A helical methionine close to the target's C-terminus gives this site its character: a flexible, greasy side chain with an acidic glutamate one turn before it. The target is an HPr-rel-A system PqqD family protein from Alphaproteobacteria, and the binder is a nanobody. Everything below, structures and outcomes alike, was computed; nothing was measured in an assay.

Target sequence: MPDPAYRAAPPGALRVEPLGEVTAIFDRRSVQTHLVVSPMPEILEAMGTGDCDAATLAARLAARFDLDGAADVGAILNERLGELAAMGLVERA

Starting nanobody: QVQLQESGGGLVQAGGSLRLSCAAAGRTGSIPAMGWFRQAPGKEREFVGTMIWALEDIYYADSVKGRFIISRDNAKNTVYLQMNSLKPEDTAVYYCAAGTEEYHGMIPFSYWGQGTQVTVSS

Numbering runs sequentially along each chain as shown, not by an antibody scheme. The methionine is target M87 and the glutamate is target E83. Beside their helix runs a target strand, V31 to V36, and target M40 adds more nonpolar surface.

In the starting model, binder CDR3 did most of the work. Y103, M106 and P108 all touched target M87, while H104 hydrogen-bonded to target E83. The backbones of G105, I107 and F109 paired with those of target V37, L35 and T33. From CDR2, T50 lay against target L35, and Y59 against target L19 and V22. In the framework, E44 formed a salt bridge with target R28, F37 met target T33 and F47 met target L19. This was the first parent sequence.

## Variant 1: E102Y and H104S

Two CDR3 replacements, E102Y and H104S, were made together, and the variant was a poorer predicted binder than the parent sequence. Binder position 102 made no lasting contact with the target as glutamate or as tyrosine. At 104, serine kept both the hydrogen bond to target E83 and the contact with it. The listed contacts therefore hardly changed, and they do not explain the result. The parent sequence stood.

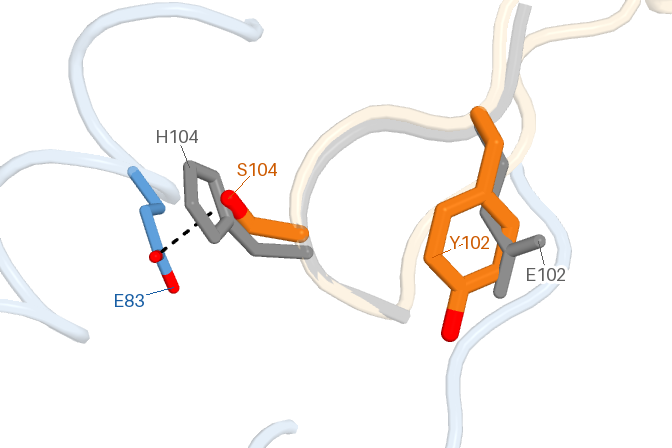
Close-up of H104S and E102Y near target E83, with the old side chains in gray, the new ones in orange and the target's residues in blue. Only one of the repeated predictions is pictured each time, with dashes for its possible hydrogen bonds; some don't hold up in repeat predictions, and the text doesn't count them.

## Variant 2: Y59I and Y103N

Y59I in CDR2 was paired with Y103N in CDR3, and the pair was predicted to diminish binding. Binder I59 still reached target L19 and V22, as Y59 had. Y103 had rested on target E83, A86 and M87, whereas N103 made only marginal contact with E83 and M87. Elsewhere, binder E44 lost target F26, and binder D57 came close to target E21, which carries the same charge. The shorter, non-aromatic asparagine probably covered the helix less well, though the two replacements were not separated. Neither was kept.

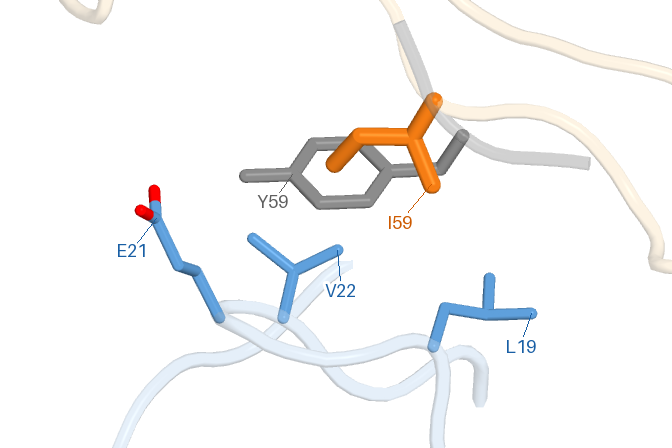
Close-up of Y59I beside target L19, E21 and V22.

## Variant 3: E102Y and P108S

E102Y came back, this time with P108S, also in CDR3. Together they were predicted to be advantageous, and both were carried forward. Binder Y102 now touched target M87, where E102 had touched nothing steadily. P108 had lain against target H34 and M87; S108 instead hydrogen-bonded to H34. There were losses too: binder H104 let go of target E83, and the backbone pairing of binder G105 with target V37 disappeared. A plausible reading is that an aromatic ring on M87 and a polar partner for H34 outweighed those losses.

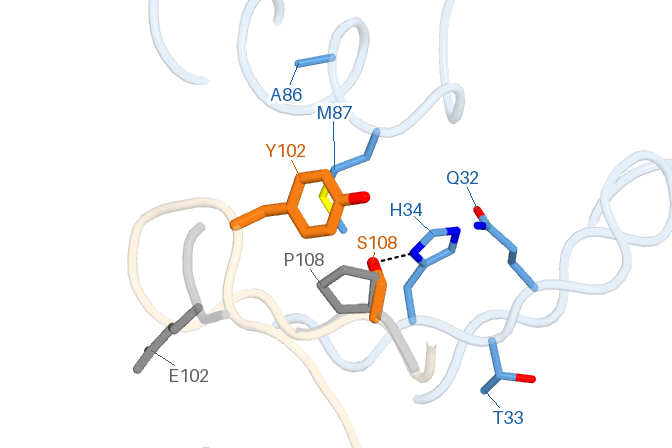
Close-up of P108S and E102Y near target Q32, T33, H34, A86 and M87.

## Variant 4: T50Y and Y103V

T50Y in CDR2 and Y103V in CDR3 were tested on the new parent sequence, and the variant was less likely to bind, by the model. Binder position 50 touched target L35 before and after. At 103, valine kept the contact with target E83 but lost A86. Other binder contacts shifted: F37 gained target F26, E44 exchanged R28 for R15, F47 gained L35, Y59 lost L19 and F109 lost T33. The much larger side chain at 50 may have disturbed its surroundings, but Y103V could equally be to blame. The parent sequence was unchanged.

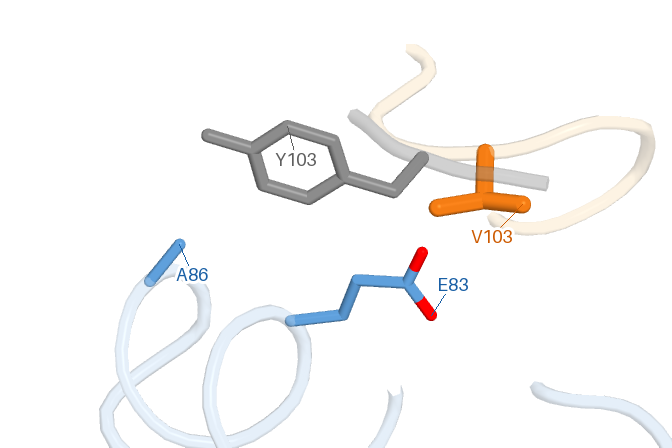
Close-up of Y103V beside target E83 and A86.

## Variant 5: Y59K, S108L and F109Y

Y59K in CDR2 joined S108L and F109Y in CDR3, and the trio was predicted to be severely damaging. In the parent sequence, binder Y59 covered target L19 and V22, S108 hydrogen-bonded to target H34, and F109 touched target T33 and L35 while its backbone paired with T33. The model found no dependable placement for the variant, so its new contacts cannot be read. A charged lysine is likely to suit the nonpolar L19 and V22 poorly, but that cannot be separated from the other two changes. All three were dropped.

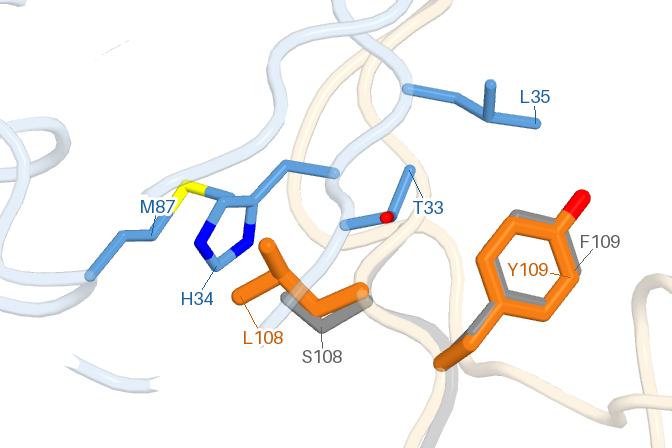
Close-up of S108L and F109Y near target T33, H34, L35 and M87, with the variant laid onto the earlier design's pose.

## Variant 6: Y103L, M106I and I107M

Three neighbors in CDR3 changed at once, Y103L, M106I and I107M, and the result was a poorer predicted binder. Binder I106 touched the same target residues as M106 had: V36, M40, E83 and M87. M107 kept the backbone bond to target L35 and added side-chain contact with it. H104 also regained its hydrogen bond to target E83. The clear loss was at 103, where tyrosine had met target E83 and A86 and leucine held nothing steadily. Losing that aromatic contact may have cost the most. The parent sequence stood.

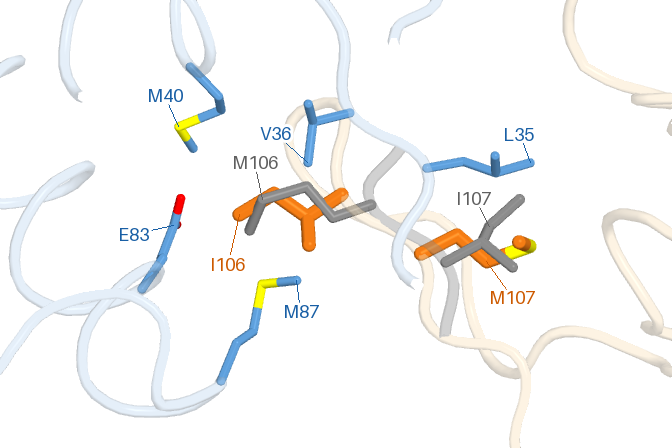
Close-up of M106I and I107M near target L35, V36, M40, E83 and M87.

## Variant 7: Y59H, Y103Q and S108G

Y59H in CDR2 was combined with Y103Q and S108G in CDR3, and the combination was predicted to be very harmful. Before the change, binder Y59 lay on target L19 and V22, Y103 on target E83 and A86, and S108 was hydrogen-bonded to target H34. Afterwards the modelled complex was too uncertain for any new contact to be trusted. Two large tyrosines had given way to smaller, more polar side chains, which probably suited the nonpolar parts of the site less well. None of the three was kept.

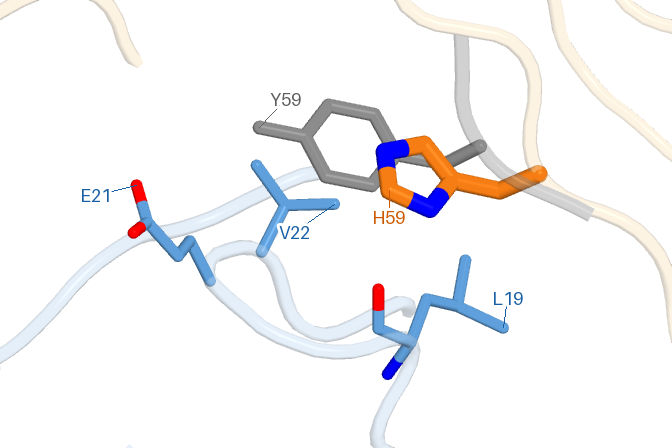
Close-up of Y59H beside target L19, E21 and V22.

## Variant 8: T100V and M106F

T100V and M106F, both in CDR3, were introduced together, and the pair was predicted to boost binding strongly. Both were carried forward. Binder position 100 had no steady target contact before or after. At 106, methionine had touched target V36, M40, E83 and M87; phenylalanine gave up E83 and reached H34, V36, M40, L84, M87 and L89. The backbone bond between binder G105 and target V37 returned, while E44 lost its contact with target R28. The aromatic ring's broader nonpolar contact is the likeliest source of the gain, although T100V was never tested apart from it.

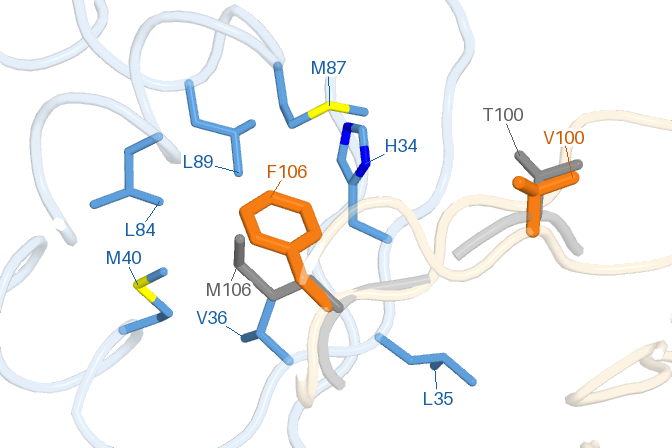
Close-up of M106F and T100V near target H34, L35, V36, M40, L84, M87 and L89.

## Variant 9: H104S and S110D

H104S returned alongside S110D, also in CDR3, and this variant was a much poorer predicted binder. Both new side chains found partners: binder S104 hydrogen-bonded to target E83, and D110 to target Q32. In the parent sequence neither position had held a steady contact. At the same time, binder Y102 came away from target M87, and Y103 lost target E83 and A86. The two new polar contacts perhaps did not repay the loss of tyrosine contact. Neither replacement was adopted.

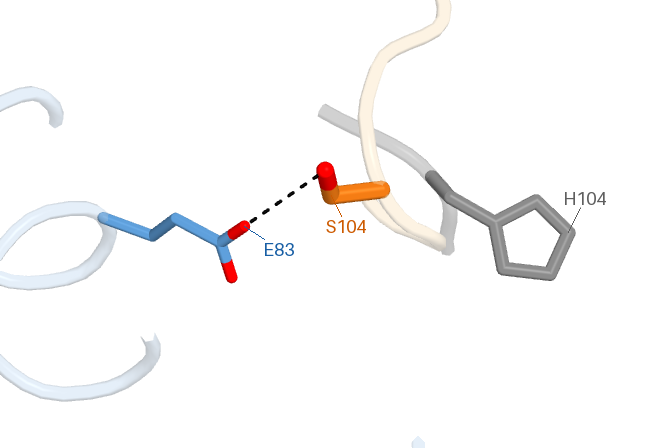
Close-up of H104S beside target E83.

## Variant 10: Y103L and G105F

Y103L was tried with G105F, both in CDR3, and the pair was predicted to be strongly damaging. Binder Y103 had covered target E83, A86 and M87; L103 kept only a marginal contact with E83. G105 had paired through its backbone with target V37. F105 lost that bond, though its ring lay against target V22 and V37. Glycine's lack of a side chain may be what allows the close backbone pairing here. The parent sequence remained.

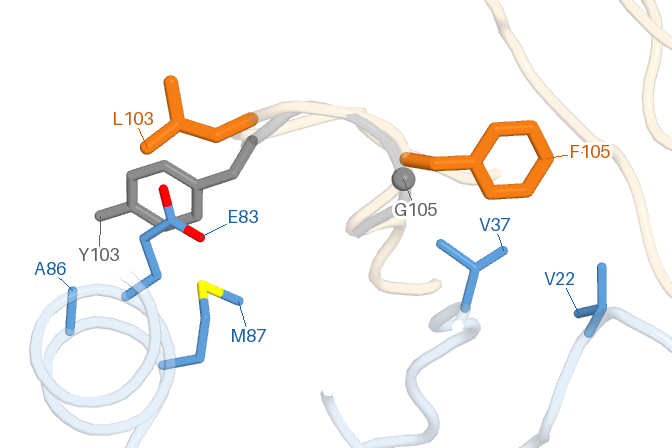
Close-up of G105F and Y103L near target V22, V37, E83, A86 and M87.

## Variant 11: W53L, L55K and S110D

W53L and L55K in CDR2 were combined with S110D in CDR3, and the variant was more likely to bind, by the model. All three were carried forward. Their own contacts were sparse: binder position 53 touched nothing steadily in either form, K55 gave up a marginal contact with target V22, and D110 only grazed target Q32. Elsewhere, binder E44 regained target F26 and R28, while I52 lost V22 and L35. These contacts give no clear reason for the gain, and no single replacement can be credited.

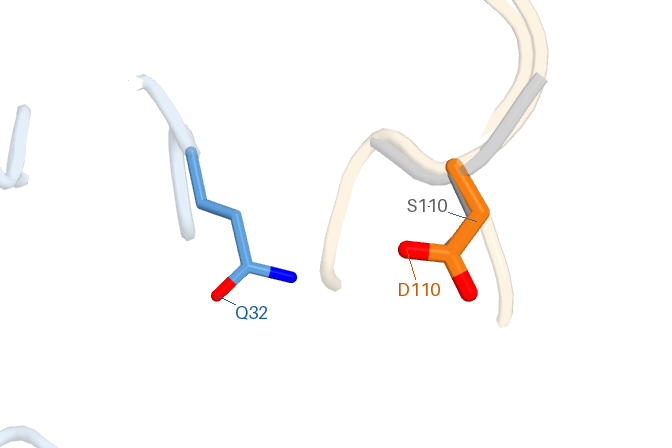
Close-up of S110D beside target Q32.

## Variant 12: Y59K and S108N

Y59K appeared again, now with S108N in CDR3, and the two were predicted to diminish binding severely. The parent sequence had binder Y59 against target L19 and V22, and S108 hydrogen-bonded to target H34. With both replaced, the model again gave no trustworthy arrangement to compare. Lysine's charge beside two nonpolar residues is a reasonable suspect, but S108N was not tested alone. Both were dropped.

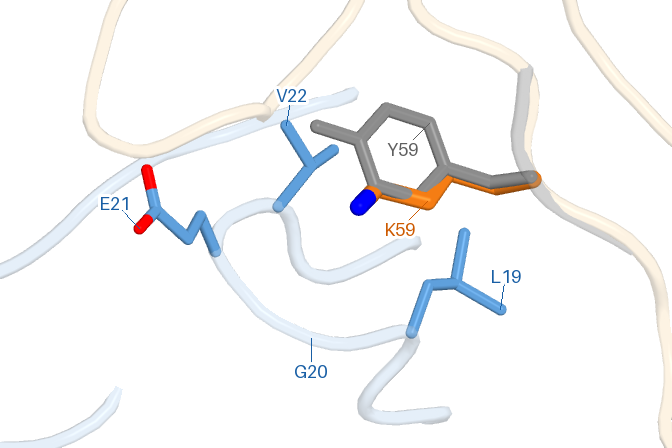
Close-up of Y59K near target L19, G20, E21 and V22, with the variant laid onto the earlier design's pose.

## Variant 13: Y103F, F106I and I107F

Y103F, F106I and I107F changed three CDR3 positions together, and the variant was predicted to be harmful. Binder F103 kept target E83 and M87 and added A86. F107 kept the backbone bond to target L35 and added contact with its side chain. I106, however, touched only target V36, M40 and E83, losing H34, L84 and M87, and the hydrogen bond from binder S108 to target H34 was gone. The smaller, non-aromatic isoleucine probably filled the site less well. The parent sequence stood.

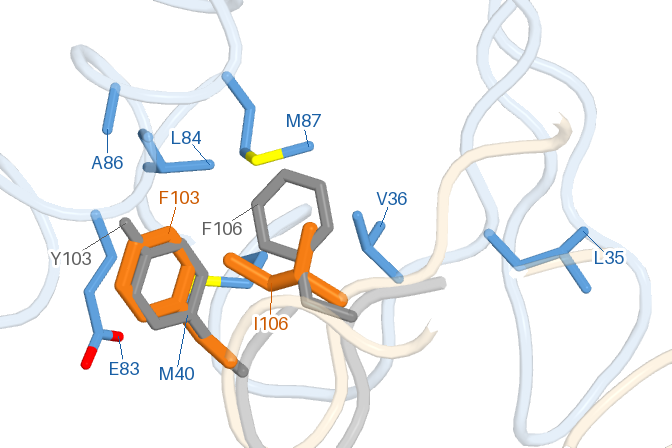
Close-up of F106I and Y103F near target L35, V36, M40, E83, L84, A86 and M87.

## Variant 14: Y103L and F106V

Y103L was paired with F106V in CDR3, and the outcome was a far poorer predicted binder. Binder L103 kept target E83 but lost M87. V106 held only target V36 and M87, without the H34, M40 and L84 that F106 had reached. Binder Y102 also lost target M87. Replacing two aromatic rings with smaller side chains likely left much of the nonpolar surface uncovered. Neither change was kept.

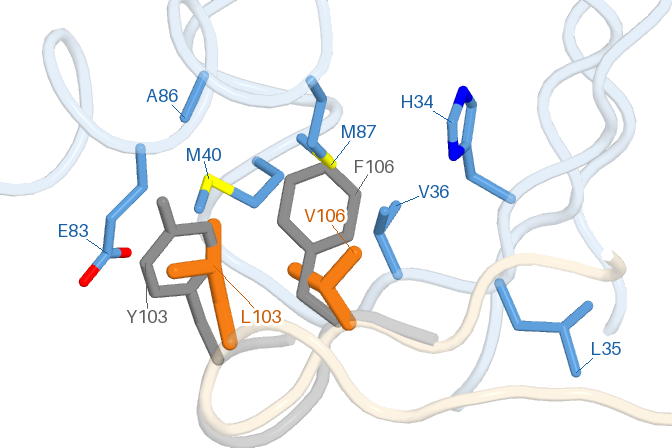
Close-up of F106V and Y103L near target H34, L35, V36, M40, E83, A86 and M87.

## Variant 15: Y102A and G105S

Y102A and G105S, neighbors but one in CDR3, were made together and were predicted to be highly damaging. Binder A102 still touched target M87. S105 lost the backbone bond to target V37 and made only marginal contact with L35, V36 and V37. Binder F106 gained target E83 and L89, which did not rescue the prediction. The lost backbone bond may be the main cost, though alanine also offers far less surface than tyrosine. The parent sequence was unchanged.

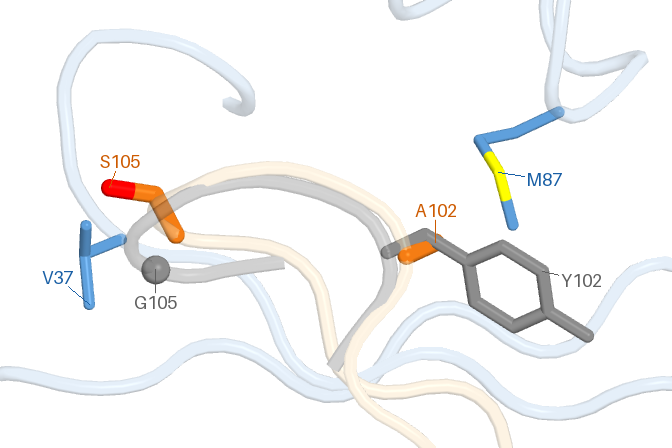
Close-up of G105S and Y102A near target V37 and M87.

## Variant 16: I52G, Y102W and F106L

I52G in CDR2 was joined by Y102W and F106L in CDR3, and the trio was much less likely to bind, by the model. Binder I52 had only grazed target L35, and G52 touched nothing steadily. W102 lost target M87 despite being aromatic. L106 kept target V36 and M87 but not H34, M40 or L84. Binder H104 regained target E83, and I107 gained L35. Leucine's lack of an aromatic ring at 106 may explain part of the drop. All three were dropped.

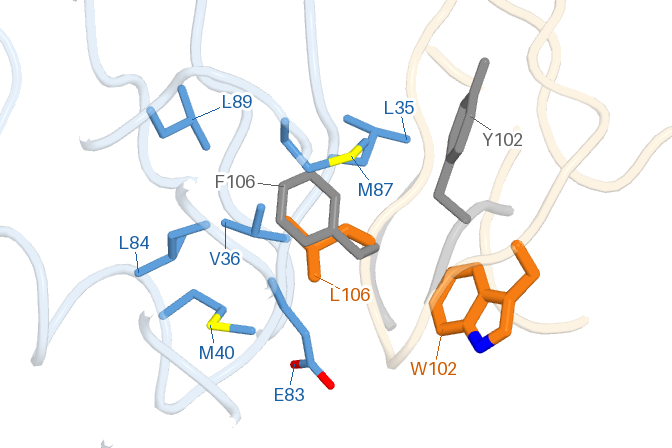
Close-up of F106L and Y102W near target L35, V36, M40, E83, L84, M87 and L89.

## Variant 17: F106H and F109H

Two CDR3 phenylalanines became histidines, F106H and F109H, and the pair was predicted to be severely harmful. Binder F106 had spanned target H34, V36, M40, L84 and M87, while F109 had touched T33 and L35 and paired with T33 through its backbone. No reliable placement emerged for the variant. Histidine is aromatic but more polar, so it probably suits this largely nonpolar surface less well. The parent sequence stood.

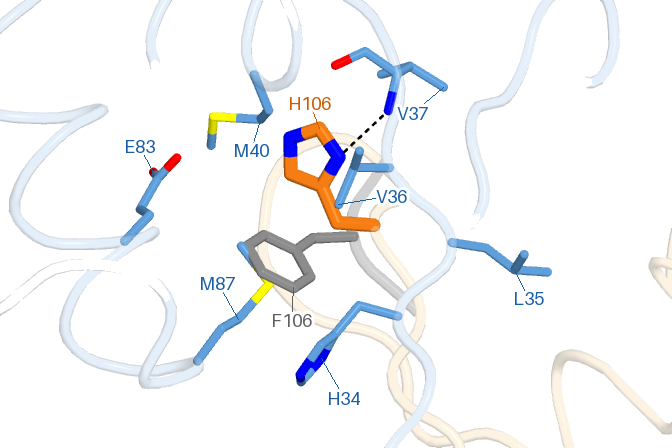
Close-up of F106H near target H34, L35, V36, V37, M40, E83 and M87.

## The resulting design

The best design was therefore the one reached at variant 11, a far better predicted binder than the starting nanobody. It carries W53L, L55K, T100V, E102Y, M106F, P108S and S110D.

Final nanobody: QVQLQESGGGLVQAGGSLRLSCAAAGRTGSIPAMGWFRQAPGKEREFVGTMILAKEDIYYADSVKGRFIISRDNAKNTVYLQMNSLKPEDTAVYYCAAGVEYYHGFISFDYWGQGTQVTVSS

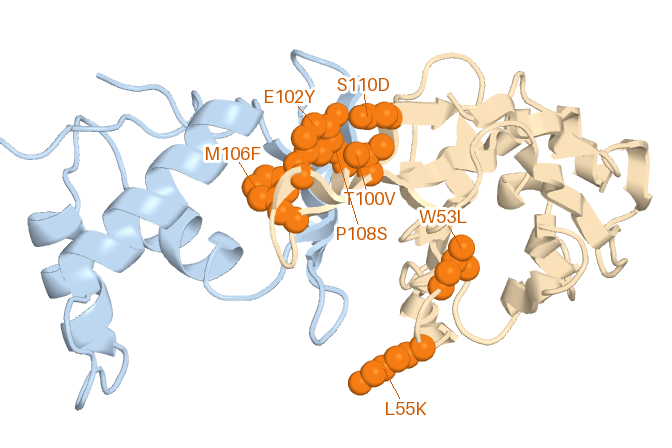
The whole final complex, with the target in pale blue, the binder in pale orange and the side chains that differ from the start as orange spheres.

## What this target wants from a binder

The predictions favor a broad aromatic side chain at binder position 106, set among target H34, V36, M40, L84 and M87. Phenylalanine arrived with the largest gain, and isoleucine, valine, leucine and histidine all came in poorer variants. Tyrosine is favored at 102 and 103, beside target M87 and E83. No replacement of Y103 appeared in a better variant, even phenylalanine, which kept the contacts.

Tyrosine is also favored at 59, over target L19 and V22; lysine there twice accompanied a severe drop. Glycine looks best at 105, since both larger residues lost the backbone bond to target V37, although one improved variant lacked that bond too. Serine at 108 suits target H34, and phenylalanine at 109 suits T33 and L35. Isoleucine at 107 is the safer choice, because added contact with L35 did not bring a gain. In the framework, E44 offers a charge partner for target R28.

What to avoid, by these predictions, is charge at 59, small or polar side chains at 106, and polar contacts won at the tyrosines' expense. Most of this rests on replacements made together, so the position-by-position lessons remain inferences. S110D shows why: it appeared in one much poorer variant and one better one.